User: This site on chorismate mutase mixes aromatic rings and a proline with acidic and basic side chains. How does a small helical binder cover the greasy parts while accommodating the charges beside them?

The target is: MTLTKPQAVQCQSLTEIREQIDRMDRLIVPLLAERLSYVAQAAAFKPTRADAVVPWRVEDVVSKAKSHAAECGMDLPTIEAIYRALVAASIAHEEQVWDTLNTKE

The starting minibinder, 88 residues long, is: MSAEERRQRAEVRRFWLAFQAGMGAVYEFYKQPGVITEEEFEEIEETGSRMMLEVMRAGRATDEQMRRLAAFFAEALEKLRRRKEALQ

Backbone model:
Amino acid sequence: MTLTKPQAVQCQSLTEIREQIDRMDRLIVPLLAERLSYVAQAAAFKPTRADAVVPWRVEDVVSKAKSHAAECGMDLPTIEAIYRALVAASIAHEEQVWDTLNTKE
Amino acid sequence: MSAEERRQRAEVRRFWLAFQAGMGAVYEFYKQPGVITEEEFEEIEETGSRMMLEVMRAGRATDEQMRRLAAFFAEALEKLRRRKEALQ
């Protein structure tokens, strides 16, 4: 899939701006949910809970996100901040899934 | 948990850590343009992941498996080191 430079509609009010952001969030959240489902699957391949953190992989994910952002003209510091938070949240979720797979009632 | 089960879990964790350390070292070359392709990097990870899967399924890591992993990364890293030298 080829990433394209975003073309934002020129808004005339804060109301219009908020409507466009809400529209974008409806597109973004399902993609995040799908991504998280693959993160959850990774838990089964980790020997311990702490192994959800894979430092070289974190750097690789962030680097690839910055490459994608460059292709579509997005501010690189902004995407890095977003993706580091996304990865941190993903690791926390993977740890919770690991606990489910490795503990019982 | 028995002492044997604890020892075997330690073997698996030691194998995992060695695998990730090897990947981390390879990744340092991957960050540098022209030293290793994405396909080569993915092939190294896939090979190491298959070794790791065998260890996970067995619930232990033998000395032979550790030697194979170590030899695999030693060969890969030496090849990359030489390639980087040739680019300079």
């Amino acid at each position: 899939m080829t990433l394209t430079k975003p073309q934002a509609v020129q808004c005339q009010s804060l109301t219009e701006i908020r409507e466009q952001i809400d529209r974008m969030d409806r597109l973004i959240v399902p993609l995040l949910a799908e991504r998280l489902s693959y993160v959850a699957q990774a838990a089964a391949f980790k020997p311990t809970r702490a192994d959800a953190v894979v430092p070289w992989r974190v750097e690789d994910v962030v680097s690839k996100a910055k490459s994608h952002a460059a292709e579509c003209g997005m501010d690189l510091p902004t995407i890095e901040a977003i993706y580091r938070a996304l990865v941190a949240a993903s690791i926390a979720h993977e740890e919770q899934v690991w606990d489910t797979l490795n503990t019982k009632e | 948990m028995s002492a044997e089960e604890r020892r075997q879990r330690a073997e698996v964790r030691r194998f995992w850590l060695a695998f990730q350390a090897g990947m981390g070292a390879v990744y340092e070359f991957y960050k540098q343009p022209g030293v290793i392709t994405e396909e080569e990097f993915e092939e190294i990870e896939e090979t190491g992941s298959r070794m790791m899967l065998e260890v996970m399924r067995a619930g232990r890591a033998t000395d032979e498996q550790m030697r194979r992993l170590a030899a695999f990364f030693a060969e890969a890293l030496e090849k990359l080191r030489r390639r980087k030298e040739a680019l300079q």

Advisor: All structures and binding effects here are computed, and none is measured. The starting binder covers two patches. Its M23, Y27, F41 and E45 surround target W56, to which its Q20 makes a hydrogen bond. Its V12, R13, W16, L53 and M56 lie along the target stretch from F45 to V54. Mutations always refer to the binder, and each mutant is compared with the baseline, the best design so far.

User: What does R13M+F41E+L53Q do?

Advisor: R13 lies against target T48 and forms a salt bridge with target D51, while F41 touches target W56 and L53 touches target F45. The mutant is predicted to bind far worse, so the starting design stays. No reliable pose emerges. Making two hydrophobic contacts polar could explain the loss.

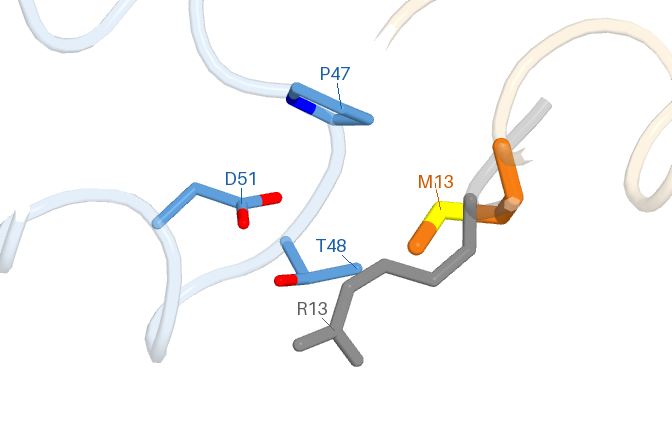
R13M is shown with target P47, T48 and D51, with the old side chain gray, the new one orange and target residues blue. Only one of the repeated predictions is pictured each time, with dashes for its possible hydrogen bonds; a bond that most other predictions lack is treated as absent in the text.

User: What about E42R alone?

Advisor: E42, on helix 2, has no lasting contact with the target. The mutation is predicted to boost binding and joins the baseline. The new arginine sits near target K64, where like charges would ordinarily repel, so the contacts do not explain the gain.

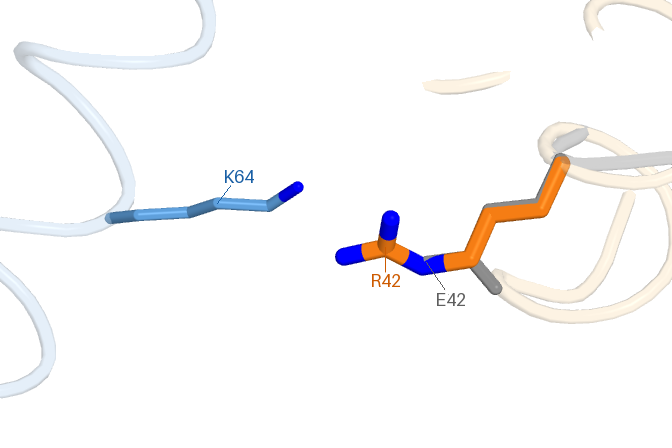
E42R is shown with target K64.

User: How does M23L+Y30D+F41I fare?

Advisor: M23 and F41 meet target W56 from helices 1 and 2, and Y30 grazes target D60 and K64. This is a much poorer predicted binder and is set aside. L23 still reaches the tryptophan, but I41 does not, and D30 only brushes target K64. Binder Y27 also loses its contacts with target E59 and D60, including a backbone hydrogen bond. The packing around this patch probably loosens as a whole.

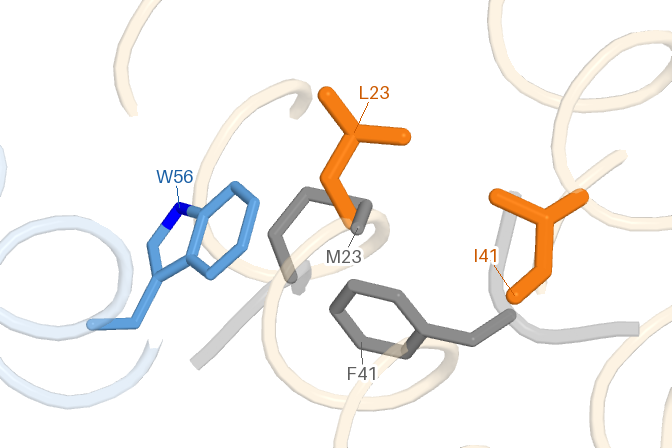
M23L and F41I are shown with target W56.

User: And F41L+R42N+L53A?

Advisor: F41 rests on target W56, R42 is near target K64, and L53 rests on target F45. The predicted effect is negative, leaving the baseline unchanged. None of the three new residues on helix 2 keeps a steady target contact. Leucine and alanine are still hydrophobic, but may be too small to reach the two target rings.

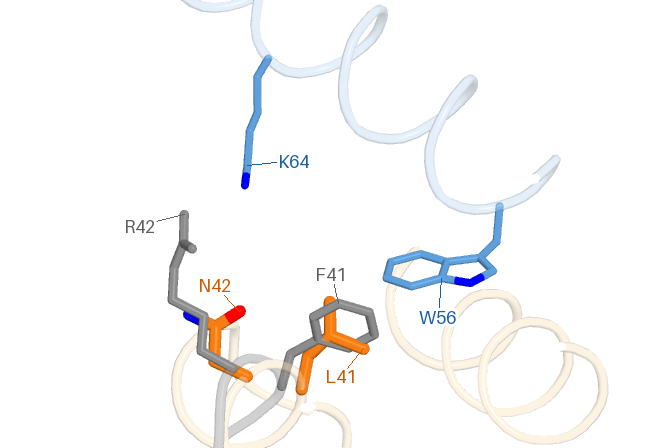
F41L and R42N are shown with target W56 and K64.

User: What happens with R13A+Y27F+M52Y?

Advisor: R13 contacts target T48 and pairs with target D51. Y27 lies against target W56, E59 and D60, hydrogen bonding to the backbone of the last, and M52 skims target P47. The mutant is expected to be a far stronger binder and becomes the baseline.

A13 now sits against target P47, although binder M56 loses its contact there. F27 keeps the tyrosine's packing without its hydrogen bond, and Y52 gains a hydrogen bond to the backbone of target F45. That bond may anchor helix 2, and a small nonpolar alanine may suit the proline ring, but no single mutation can take the credit.

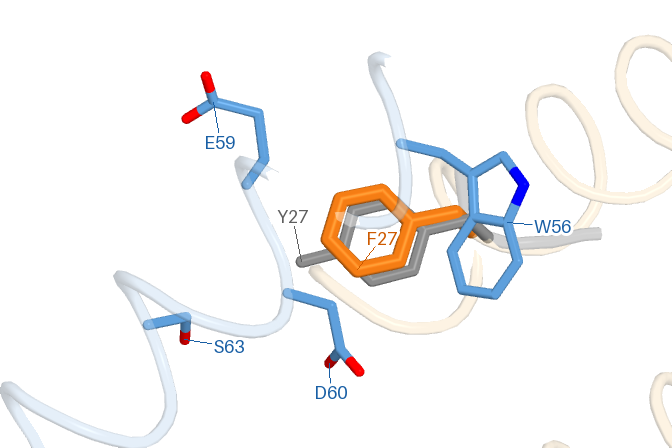
Y27F is shown with target W56, E59, D60 and S63.

User: What is the effect of L17K+F19E+R68E?

Advisor: L17 only brushes target D51, while F19 on helix 1 and R68 on helix 3 have no steady target partner. Predicted binding is essentially unchanged, and the mutations are not kept. None of the replacements engages the target, which may be why these charge changes are tolerated.

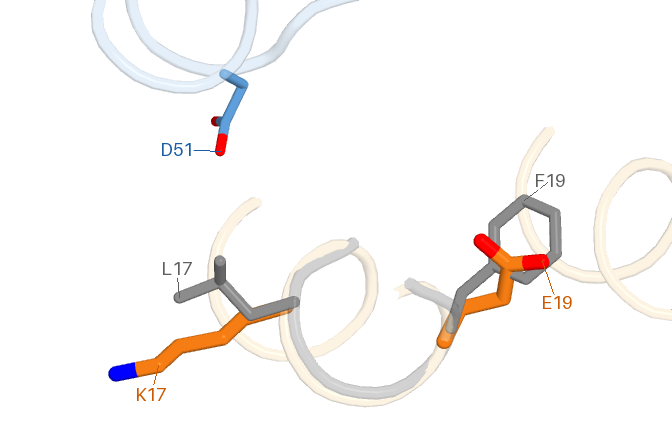
L17K and F19E are shown with target D51.

User: How about R9K+Q20R+F27G?

Advisor: All three are on helix 1. R9 has no regular target contact, Q20 hydrogen bonds to target W56, and F27 covers target W56, E59 and D60. The combination is predicted to diminish binding sharply and is dropped. Its placement is too uncertain to describe new contacts. Glycine removes an entire ring and can destabilize a helix, while arginine may not reproduce glutamine's hydrogen bond.

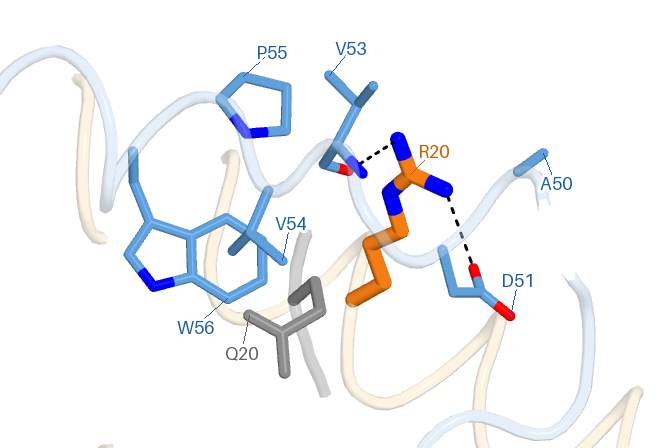
Q20R is shown with target A50, D51, V53, V54, P55 and W56.

User: What comes of Q20I+M23I+Y52R?

Advisor: Q20 and M23 both engage target W56, and Y52 bonds to the backbone of target F45. The predicted effect is strongly negative, so the baseline holds. There is no dependable bound arrangement. Isoleucine's side chain cannot hydrogen bond, and arginine replaces a ring with a flexible charge, so both patches may suffer at once.

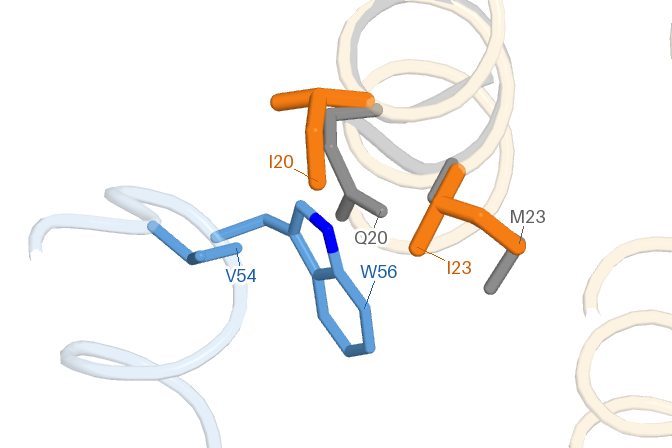
Q20I and M23I are shown with target V54 and W56, with the mutant laid onto the earlier design's pose.

User: Where does Q20G+Y30M+M56N lead?

Advisor: Q20 supplies the hydrogen bond to target W56, Y30 skims target D60 and K64, and binder M56 leans on target F45. The result is a far poorer predicted binder, which is discarded. G20 and N56 retain only glancing contacts, and M30 has no steady one. Target P47 trades binder A13 for V12 and Y52, while binder E38 comes close to the like-charged target D60. The missing hydrogen bond, thinner hydrophobic cover and added repulsion could all contribute.

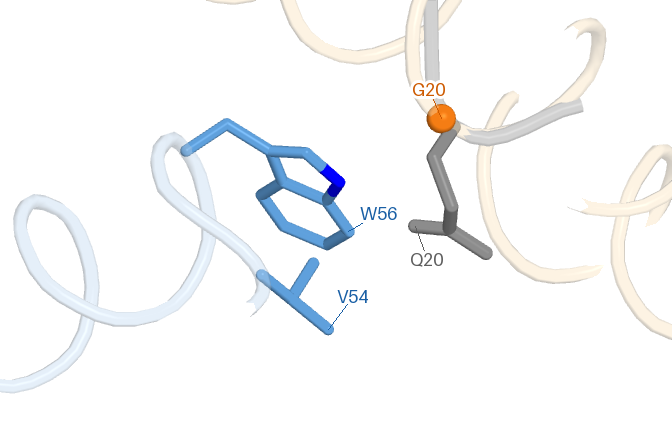
Q20G is shown with target V54 and W56.

User: And V12I+W16Y+R60G?

Advisor: V12 lightly touches target P47, and binder R60, in a loop, makes no steady contact. W16 spreads across target K46, P47 and D51 and hydrogen bonds to that aspartate. This mutant is expected to be a much weaker binder and is not kept. It has no trustworthy pose. Tyrosine may not match tryptophan's breadth and bonding geometry, though a more flexible loop or the larger residue at 12 could also contribute.

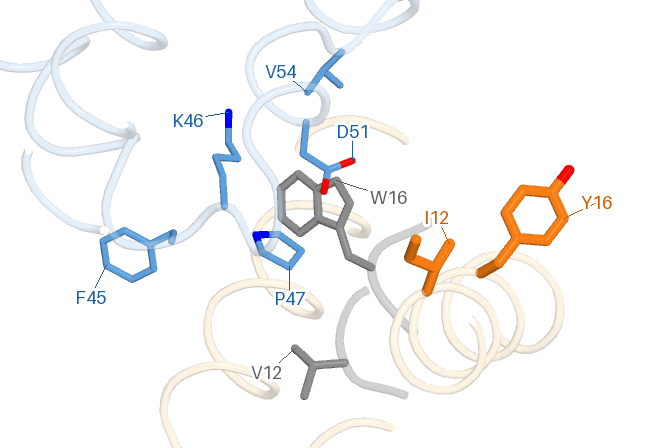
W16Y and V12I are shown with target F45, K46, P47, D51 and V54, with the mutant laid onto the earlier design's pose.

User: What does W16D+G24F+L53Y do?

Advisor: W16 spans target K46, P47 and D51, G24 grazes target W56, and L53 meets target F45. The mutant is predicted to bind much worse, and the baseline stays. The binder shifts: D16 has no steady partner, F24 lies on target P55 and W56, and Y53 meets target P47. Binder F19 now touches target W56, whose hydrogen bond passes from binder Q20 to binder E45, and A13 leaves target P47. The new contacts apparently cannot offset the losses, and aspartate is probably a poor neighbor for target D51.

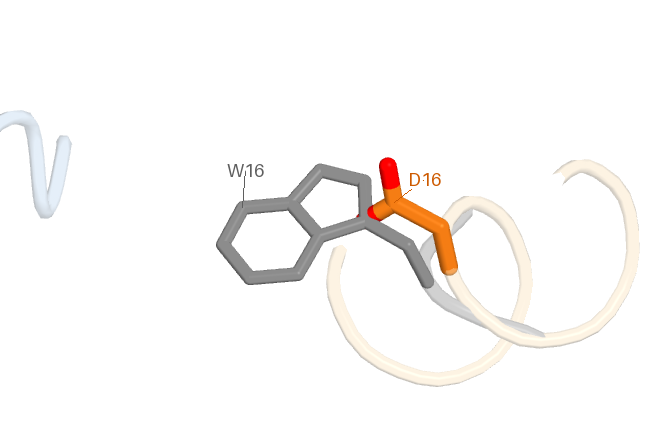
W16D is shown with the old binder laid onto the new pose and no target residue close enough to draw.

User: How does A13M+W16K+E45K compare?

Advisor: A13 touches target P47, W16 bridges that proline and target K46 and D51, and binder E45 lies against target W56. The predicted effect is large and negative, so none is carried forward. No clear binding position emerges. Although lysine could in principle pair with target D51, it lacks tryptophan's flat surface, and changes at 13 and 45 may disturb the fit further.

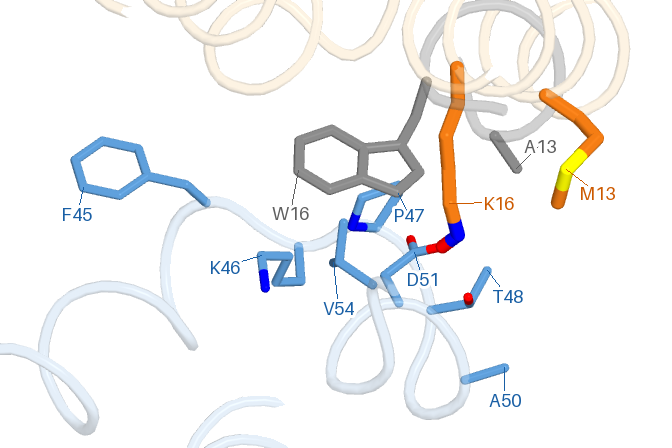
W16K and A13M are shown with target residues including K46, P47 and D51.

User: What about G24T+F27L+L53I?

Advisor: G24 just reaches target W56, F27 covers target W56, E59 and D60, and L53 contacts target F45. Together the mutations are predicted to diminish binding greatly and are rejected. T24 still only grazes the tryptophan and I53 still meets target F45, but L27 keeps only target W56. Leucine may cover too little of the target helix, while the beta-branched threonine and isoleucine could strain the binder's helices.

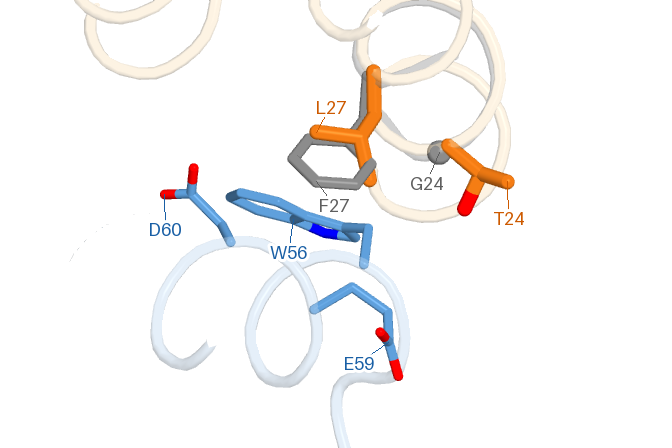
F27L and G24T are shown with target W56, E59 and D60.

User: What happens with L17K+I36M+A70E?

Advisor: L17 brushes target D51, while I36 in a loop and A70 on helix 3 have no lasting target contact. This is a better predicted binder and becomes the baseline. None of the new side chains steadily touches the target, so the contacts leave the gain unexplained. L17K also appears in the earlier neutral mutant and cannot be credited alone.

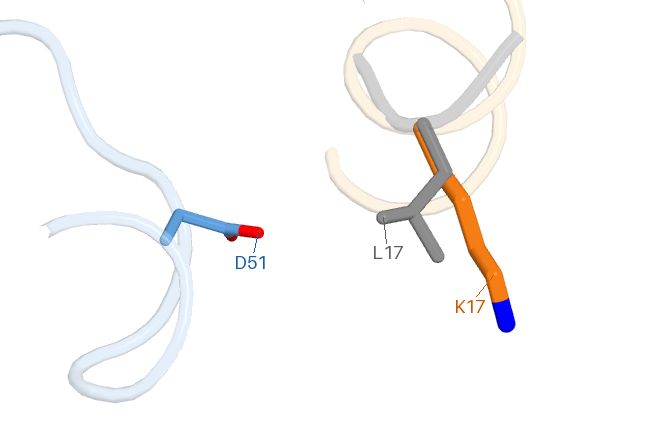
L17K is shown with target D51.

User: And G24L by itself?

Advisor: G24, on helix 1, makes only faint contact with target W56. The mutant is expected to be a weaker binder, so glycine stays. Leucine does lie against the tryptophan, but the added contact brings no gain. Its bulk may disturb how that ring settles among its other partners.

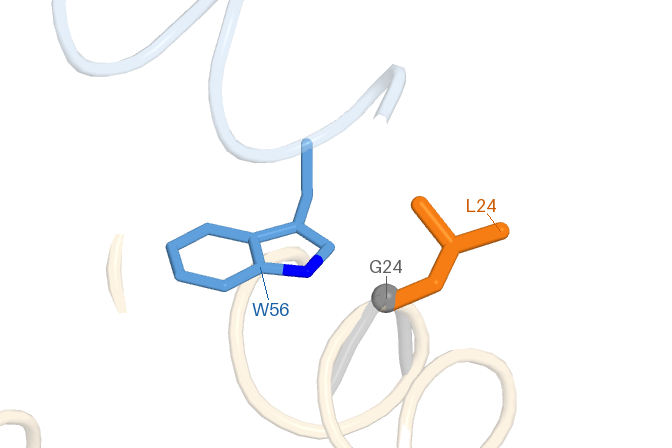
G24L is shown with target W56.

User: How does F27Y+Y52H+L53V fare?

Advisor: F27 contacts target W56, E59 and D60, Y52 bonds to the backbone of target F45, and L53 rests against that residue. The mutant is predicted to bind worse and is not adopted. Y27 regains the hydrogen bond to the backbone of target D60, and H52 both bonds to and touches target F45, but V53 scarcely reaches it. Binder V12 replaces A13 against target P47. Lost packing at 53 may outweigh the extra hydrogen bond, though the three effects cannot be separated.

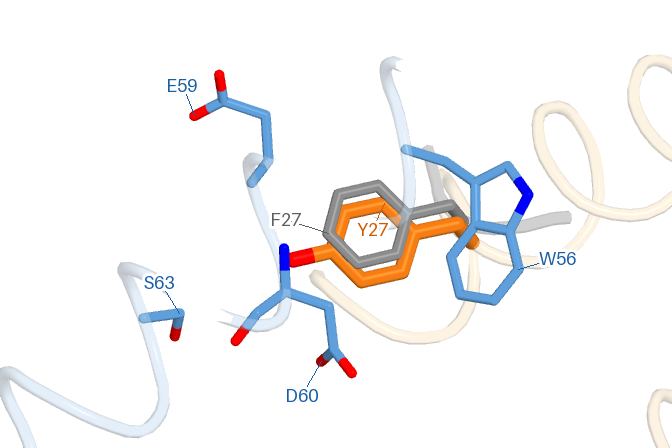
F27Y is shown with target W56, E59, D60 and S63.

User: Which design is best overall, and what does this target want?

Advisor: The best carries R13A+L17K+Y27F+I36M+E42R+M52Y+A70E. It is predicted to bind far better than the start, with a confidently modelled interface.

Its sequence is: MSAEERRQRAEVARFWKAFQAGMGAVFEFYKQPGVMTEEEFREIEETGSRMYLEVMRAGRATDEQMRRLEAFFAEALEKLRRRKEALQ

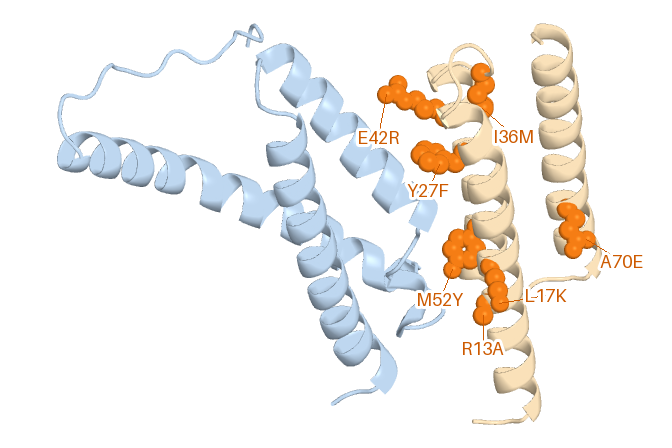
The whole final complex is shown with the target pale blue, the binder pale orange and side chains that differ from the start as orange spheres.

The predictions favor enclosing target W56 with binder M23, aromatic F27 and F41, and E45, plus a hydrogen bond from Q20 and a tiny residue at 24. At the other patch, they favor binder W16 spanning target K46, P47 and D51, a small A13 beside the proline, Y52 bonding to the backbone of target F45, and hydrophobic L53 and M56 against that residue. They disfavor replacing W16 or Q20, losing the rings at 27 and 41, adding bulk at 24, and making 53 or 56 smaller or polar. Most of these preferences are inferred from combined mutations, so they describe the patches more securely than any single position.